Biochemist: The target is ribosomal RNA small subunit methyltransferase G from Actinomycetes: MREVAELVFGERLPIAQRFADFLSGPGLDRGLMGPRELPRIWDRHLLNCAVLTELLPIGARVVDIGSGAGLPGLVLACRRPDLRVDLVESLQRRVDFLNEAVELLELGDSVRVVRGRAEDSAVVAEVGSAEWVTARAVAPLDRLVRWCLPLLDVGGSLLAMKGESADQELVEHRTVIKSLGGSAGRLVECGFGVITPPLRVVIIEREKFVRPKKGRVSR

The starting minibinder is: NPSGDTPEQIQEKYDFGLEIFDHGYYREAYNQFWQLFIIAKEDGDKKLMEKFRAMMEESAEKAEQ

Structural biologist: Every structure and outcome here is predicted, and nothing is measured.

Biochemist: The first mutant puts methionine in place of binder Ile20 and tryptophan in place of Glu28, which touch target Ala139 and Val138, respectively. Would you keep it or drop it?

Structural biologist: Drop it; predicted binding suffers badly. No reliable bound arrangement emerges, so crowding by tryptophan is only a guess.

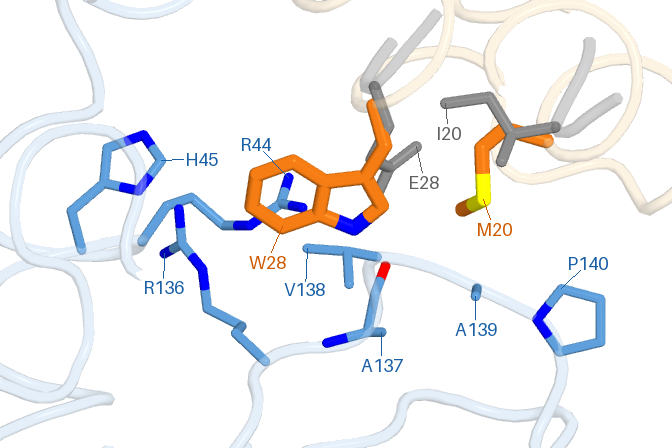
Ile20 to methionine and Glu28 to tryptophan, with old side chains gray, new ones orange, and target residues, including Val138 and Ala139, blue. In every panel, a dashed line is a polar contact in that particular model; the text follows the consensus of the predictions, so the two can differ.

Biochemist: In the binder's second helix, Gln35 touches target Gly31 and hydrogen-bonds to Arg94. Would you expect arginine in its place to loosen the hold?

Structural biologist: Yes, the predicted hold loosens greatly. The new contacts are uncertain, but repulsion from target Arg94 is plausible.

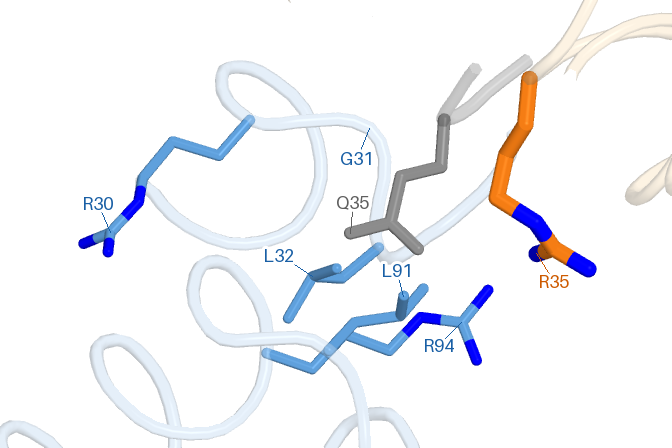
Gln35 to arginine, near target Gly31 and Arg94.

Biochemist: Binder Ile39 rests against target Arg93. In the model, does valine in its place tighten or loosen the complex?

Structural biologist: It loosens the modelled complex, leaving the docking unclear. Valine may be too short to reach that arginine.

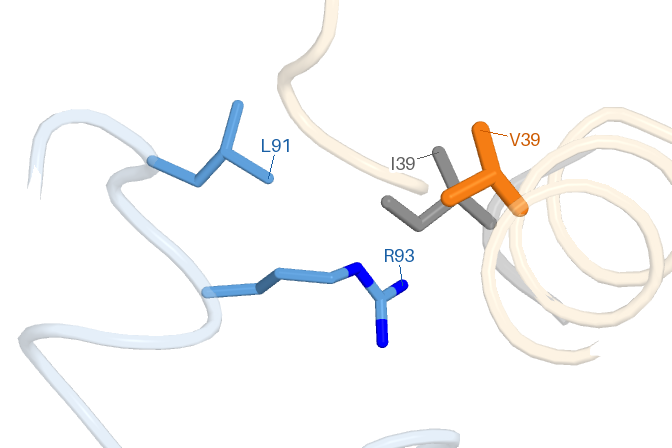
Ile39 to valine, near target Leu91 and Arg93.

Biochemist: Binder Arg27 and Glu64 form salt bridges with target Glu37 and Arg36, respectively. Would you keep isoleucine in place of both?

Structural biologist: No, predicted binding falls sharply, with no trustworthy placement. Isoleucine can make neither bridge, though I can't say which swap matters more.

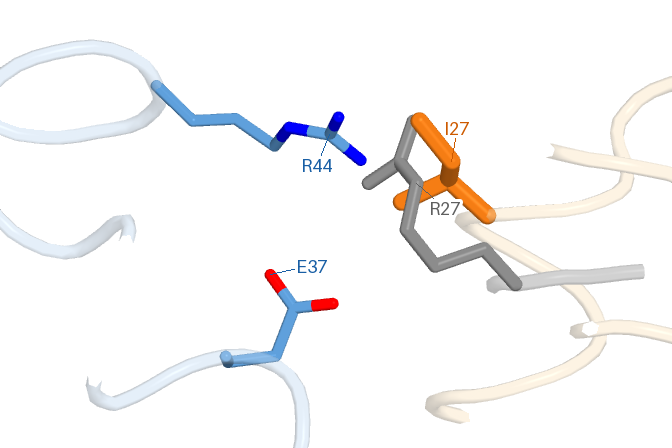
Arg27 to isoleucine, near target Glu37 and Arg44.

Biochemist: Binder Ile38 lies against target Arg30 and Gly31. Would valine there loosen the hold?

Structural biologist: No, the predicted hold is about unchanged. Valine touches the same residues, so the extra carbon seems dispensable. The starting design remains the current lead.

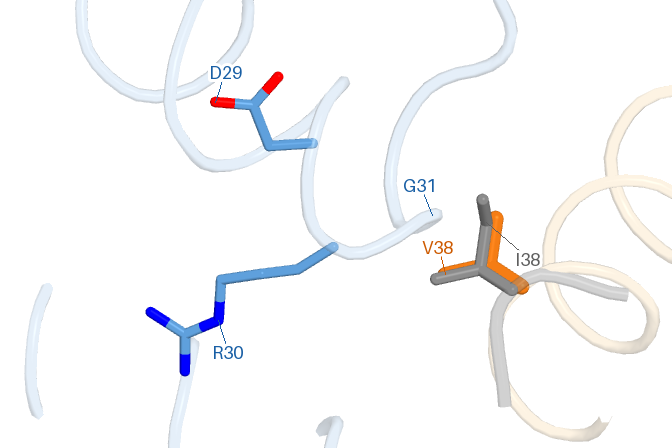
Ile38 to valine, near target Arg30 and Gly31.

Biochemist: Take threonine in place of binder Ile10, which has no steady target contact, and glutamine in place of Glu28, beside target Val138. Tighter or looser?

Structural biologist: Looser in the model, with no dependable contacts to explain why.

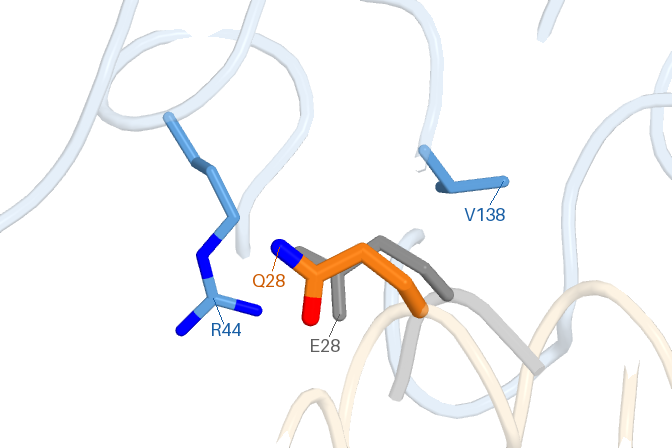
Glu28 to glutamine, near target Arg44 and Val138.

Biochemist: Binder loop residue Tyr25 covers target Val138 through Pro140 and hydrogen-bonds to Lys162. Would you keep phenylalanine there, together with valine in place of binder Ile39, by target Arg93?

Structural biologist: Drop it; predicted binding suffers and the placement is uncertain. Phenylalanine lacks the hydrogen-bonding hydroxyl, but the valine alone is already a setback.

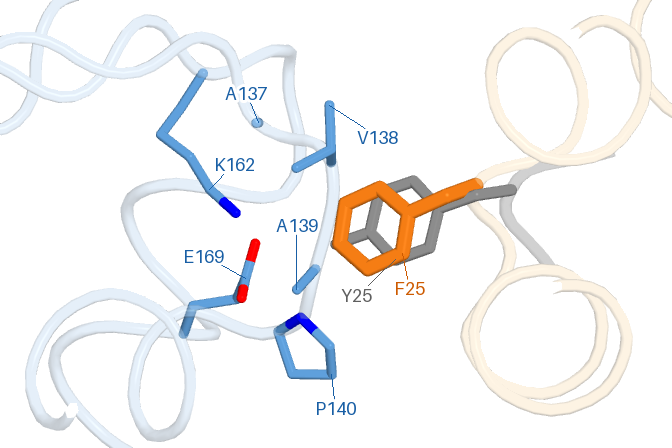
Tyr25 to phenylalanine, near target Val138, Pro140 and Lys162.

Biochemist: Binder Tyr30 touches target Pro35 and Arg36, while binder Glu42 pairs with target Arg93. Would tryptophan in place of Tyr30 and tyrosine in place of Glu42 loosen the hold?

Structural biologist: Yes, the computed hold loosens. Without a convincing bound structure, I can't separate added bulk from a lost salt bridge.

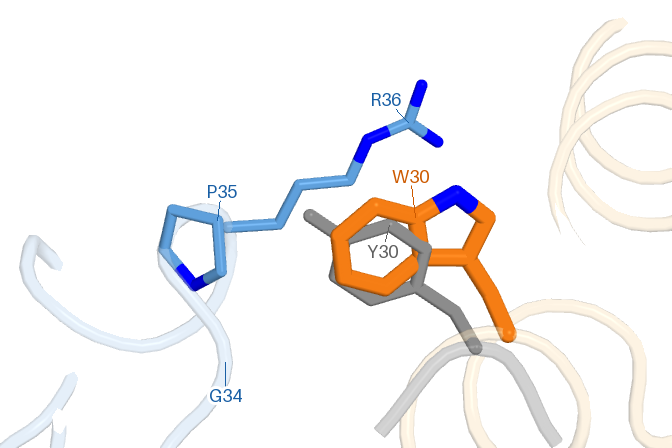
Tyr30 to tryptophan, near target Pro35 and Arg36.

Biochemist: In the binder's first helix, Glu19 pairs with target Arg143, and His23 touches target Pro140. Do arginine in place of Glu19 and phenylalanine in place of His23 tighten or loosen the complex?

Structural biologist: They loosen the modelled complex. Its geometry is unresolved, though the new arginine may repel target Arg143.

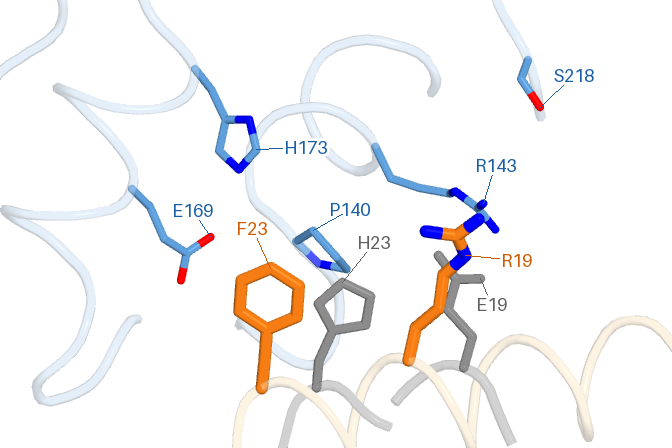
Glu19 to arginine and His23 to phenylalanine, near target Pro140 and Arg143.

Biochemist: Consider methionine in place of binder Glu28, against target Val138, and histidine in place of binder Gln32, which hydrogen-bonds to target Arg94. Keep or drop?

Structural biologist: Drop it; predicted binding is much weaker, and the binder finds no clear seat. Losing that hydrogen bond or the negative charge could contribute.

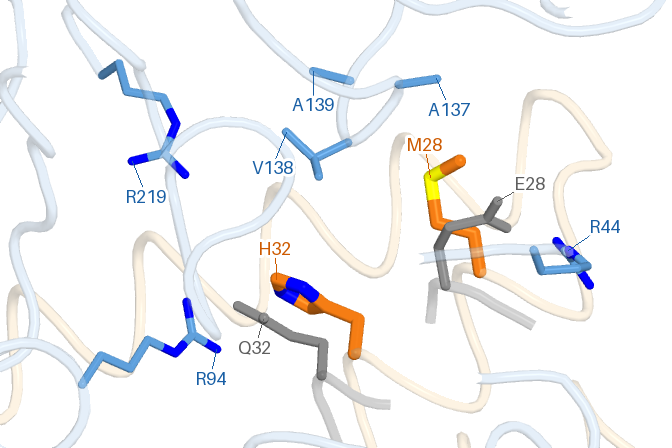
Glu28 to methionine and Gln32 to histidine, near target Arg94 and Val138.

Biochemist: Binder Arg27 pairs with target Glu37 but sits near the target's positive Arg44 and Arg136. Would tyrosine there loosen the hold?

Structural biologist: Yes, it is predicted to loosen. The contacts are unreliable, but losing the attraction to Glu37 may outweigh any relief from repulsion.

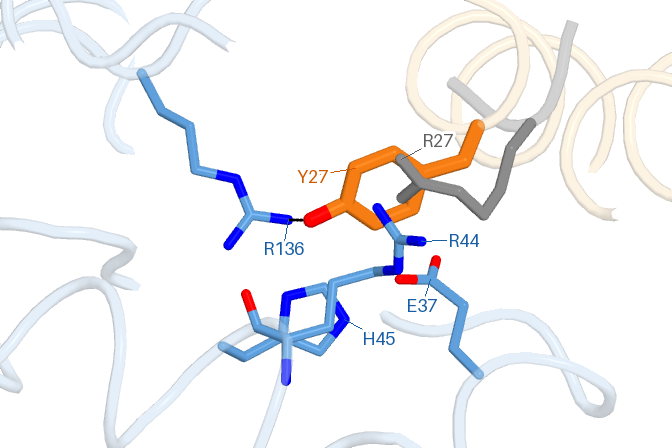
Arg27 to tyrosine, near target Glu37, Arg44 and Arg136.

Biochemist: Now take tyrosine in place of binder Glu19, the partner of target Arg143, and glutamate in place of binder Gln35, by target Gly31 and Arg94. Tighter or looser?

Structural biologist: Much tighter in the model, making this the current lead. Tyr19 lies against target Pro140 and Arg143, and Glu35 forms salt bridges with target Arg93 and Arg94. Ring packing and charge pairing could both help. Elsewhere, binder Asp5 gains a bridge to target Arg93, while binder Arg27 loses its bridge to target Glu37.

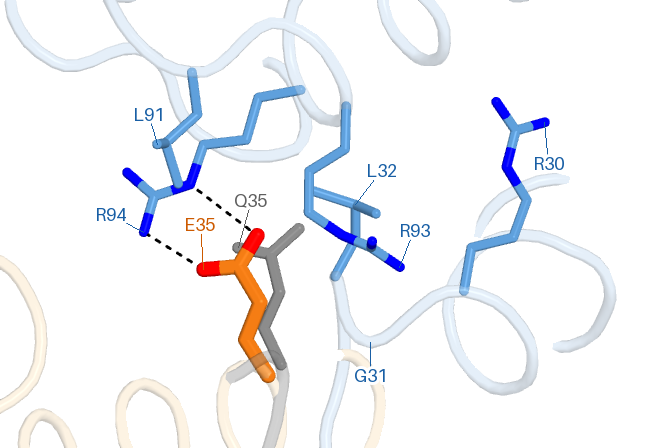
Gln35 to glutamate, near target Arg93 and Arg94.

Biochemist: Binder Tyr25 now hydrogen-bonds to target Lys162 and Glu169. Would you keep phenylalanine there, with tyrosine in place of the salt-bridging Glu35?

Structural biologist: Drop it; predicted binding suffers greatly. Phe25 loses those hydrogen bonds and the contact with target Val138. Tyr35 touches target Gly31, Leu91 and Arg94 but makes no salt bridge. Either swap could be responsible.

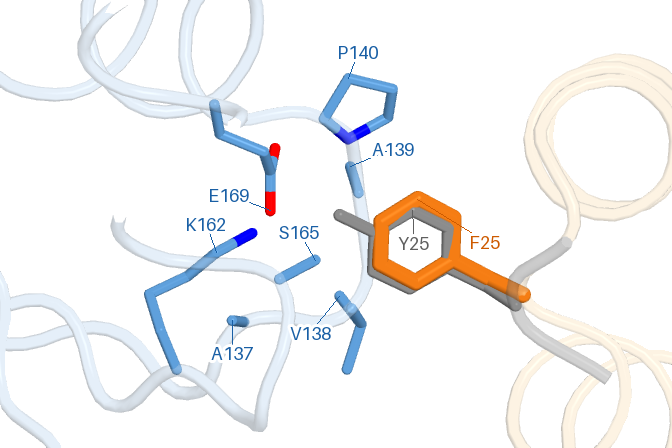
Tyr25 to phenylalanine, near target Lys162 and Glu169.

Biochemist: Would the hold loosen with tyrosine in place of binder His23, on target Pro140, and phenylalanine in place of binder Glu35, paired with target Arg93 and Arg94?

Structural biologist: No, the predicted hold tightens, and this becomes the current lead. Tyr23 still touches target Pro140 and adds hydrogen bonds to Glu172 and His173. Phe35 nestles against target Gly31, Leu91, Arg93 and Arg94. Together these contacts seem to outweigh the lost bridges, so position 35 needn't be acidic.

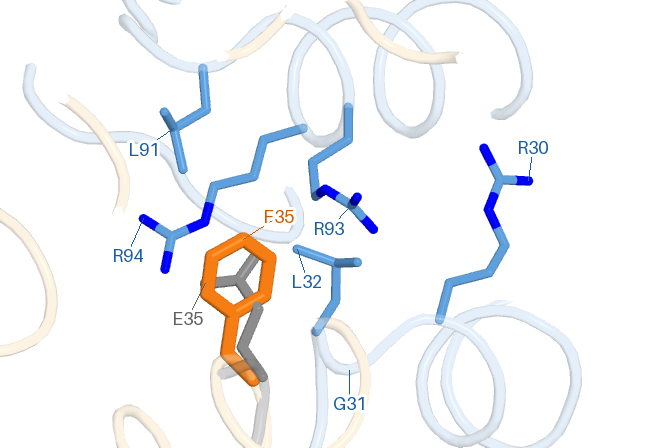
Glu35 to phenylalanine, near target Gly31, Leu91, Arg93 and Arg94.

Biochemist: Binder Lys13 touches target Leu91 and hydrogen-bonds to Ser90. Binder Tyr30 lies along target Gly34 through Arg36, hydrogen-bonding to that arginine's backbone. Do arginine in place of Lys13 and phenylalanine in place of Tyr30 tighten or loosen things?

Structural biologist: Neither; the modelled complex holds about as well, and the current lead stays. Those hydrogen bonds vanish, but Phe30 still meets target Pro35 and Arg36. Binder Arg27 regains its bridge to target Glu37, perhaps compensating.

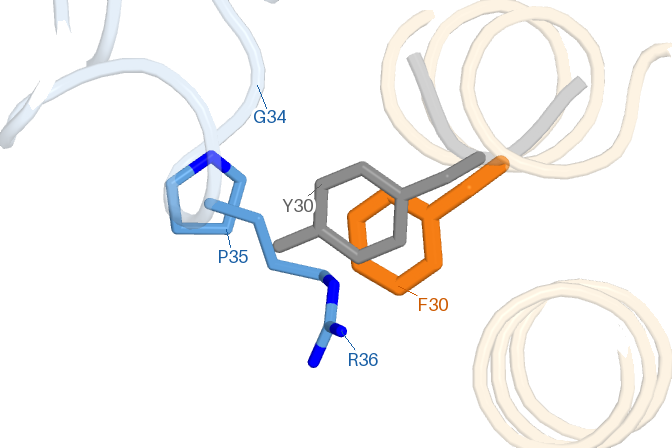
Tyr30 to phenylalanine, near target Gly34, Pro35 and Arg36.

Biochemist: Binder loop residue Asp5 touches target Leu91, hydrogen-bonds to the backbone of Gln92 and Arg93, and pairs with Arg93's charge. Would you keep valine in its place?

Structural biologist: Keep it as the current lead; predicted binding improves. Val5 only grazes target Arg93, which now hydrogen-bonds to the backbone of binder Ser3. The loop may settle differently, but the contacts don't readily explain the gain.

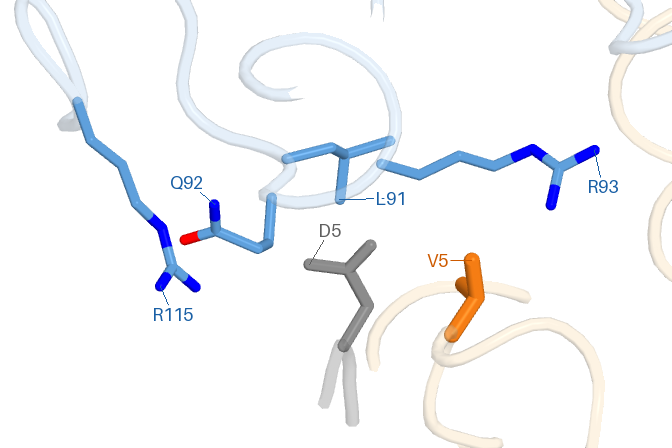
Asp5 to valine, near target Leu91, Gln92 and Arg93.

Biochemist: Take tryptophan in place of binder Tyr25, hydrogen-bonded to target Lys162 and Glu169, and isoleucine in place of binder Glu28, against target Val138. Would you expect a looser hold?

Structural biologist: Yes, the predicted hold loosens, so neither swap is kept. Ile28 still touches target Val138. Trp25 meets target Ala139, Pro140 and Glu169 but lacks tyrosine's hydrogen bonds, which may contribute, as may the lost charge at position 28.

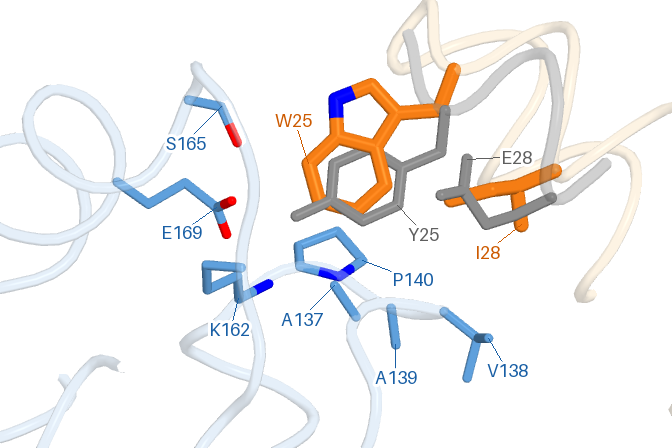
Tyr25 to tryptophan and Glu28 to isoleucine, near target Val138, Lys162 and Glu169.

Biochemist: Which design comes out best overall?

Structural biologist: The one with Val5, Tyr19, Tyr23 and Phe35, predicted to bind far better than the start: NPSGVTPEQIQEKYDFGLYIFDYGYYREAYNQFWFLFIIAKEDGDKKLMEKFRAMMEESAEKAEQ

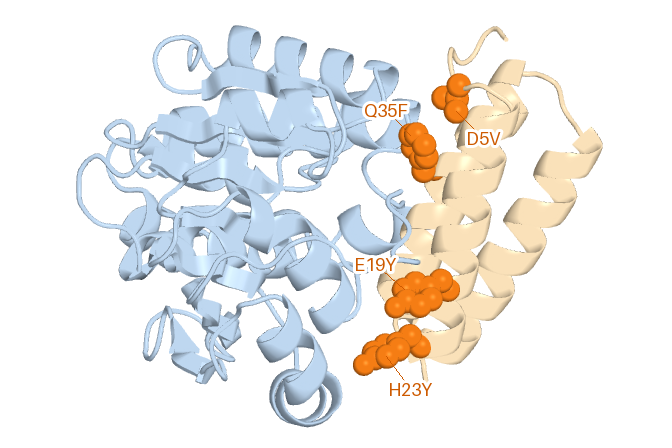
The whole final complex, with the target pale blue, the binder pale orange and side chains that differ from the start as orange spheres.

Biochemist: So what does this target want from a binder?

Structural biologist: The predictions favor tyrosines at binder positions 19, 23 and 25, with rings over target Val138 through Pro140. Tyr23 and Tyr25 also hydrogen-bond to polar residues nearby. Position 35, facing target Arg93 and Arg94, suits phenylalanine for packing or glutamate for charge pairing. These preferences come from paired swaps, so individual credit is uncertain.

Single swaps favor valine over aspartate at binder position 5, arginine over tyrosine at 27, and isoleucine over valine at 39, whereas 38 accepts either of those last two. The modelled interface also rests on binder Phe16 against target Trp147, and binder Tyr30 and Trp34 around target Pro35. Binder Glu12, Glu42 and Glu64 pair with target arginines.

The predictions argue against arginine at binder position 35 and, less directly, at 19, both of which face target arginines. They also suggest leaving binder Tyr25 and Glu28 alone: every mutant replacing either fares worse, though always alongside another swap.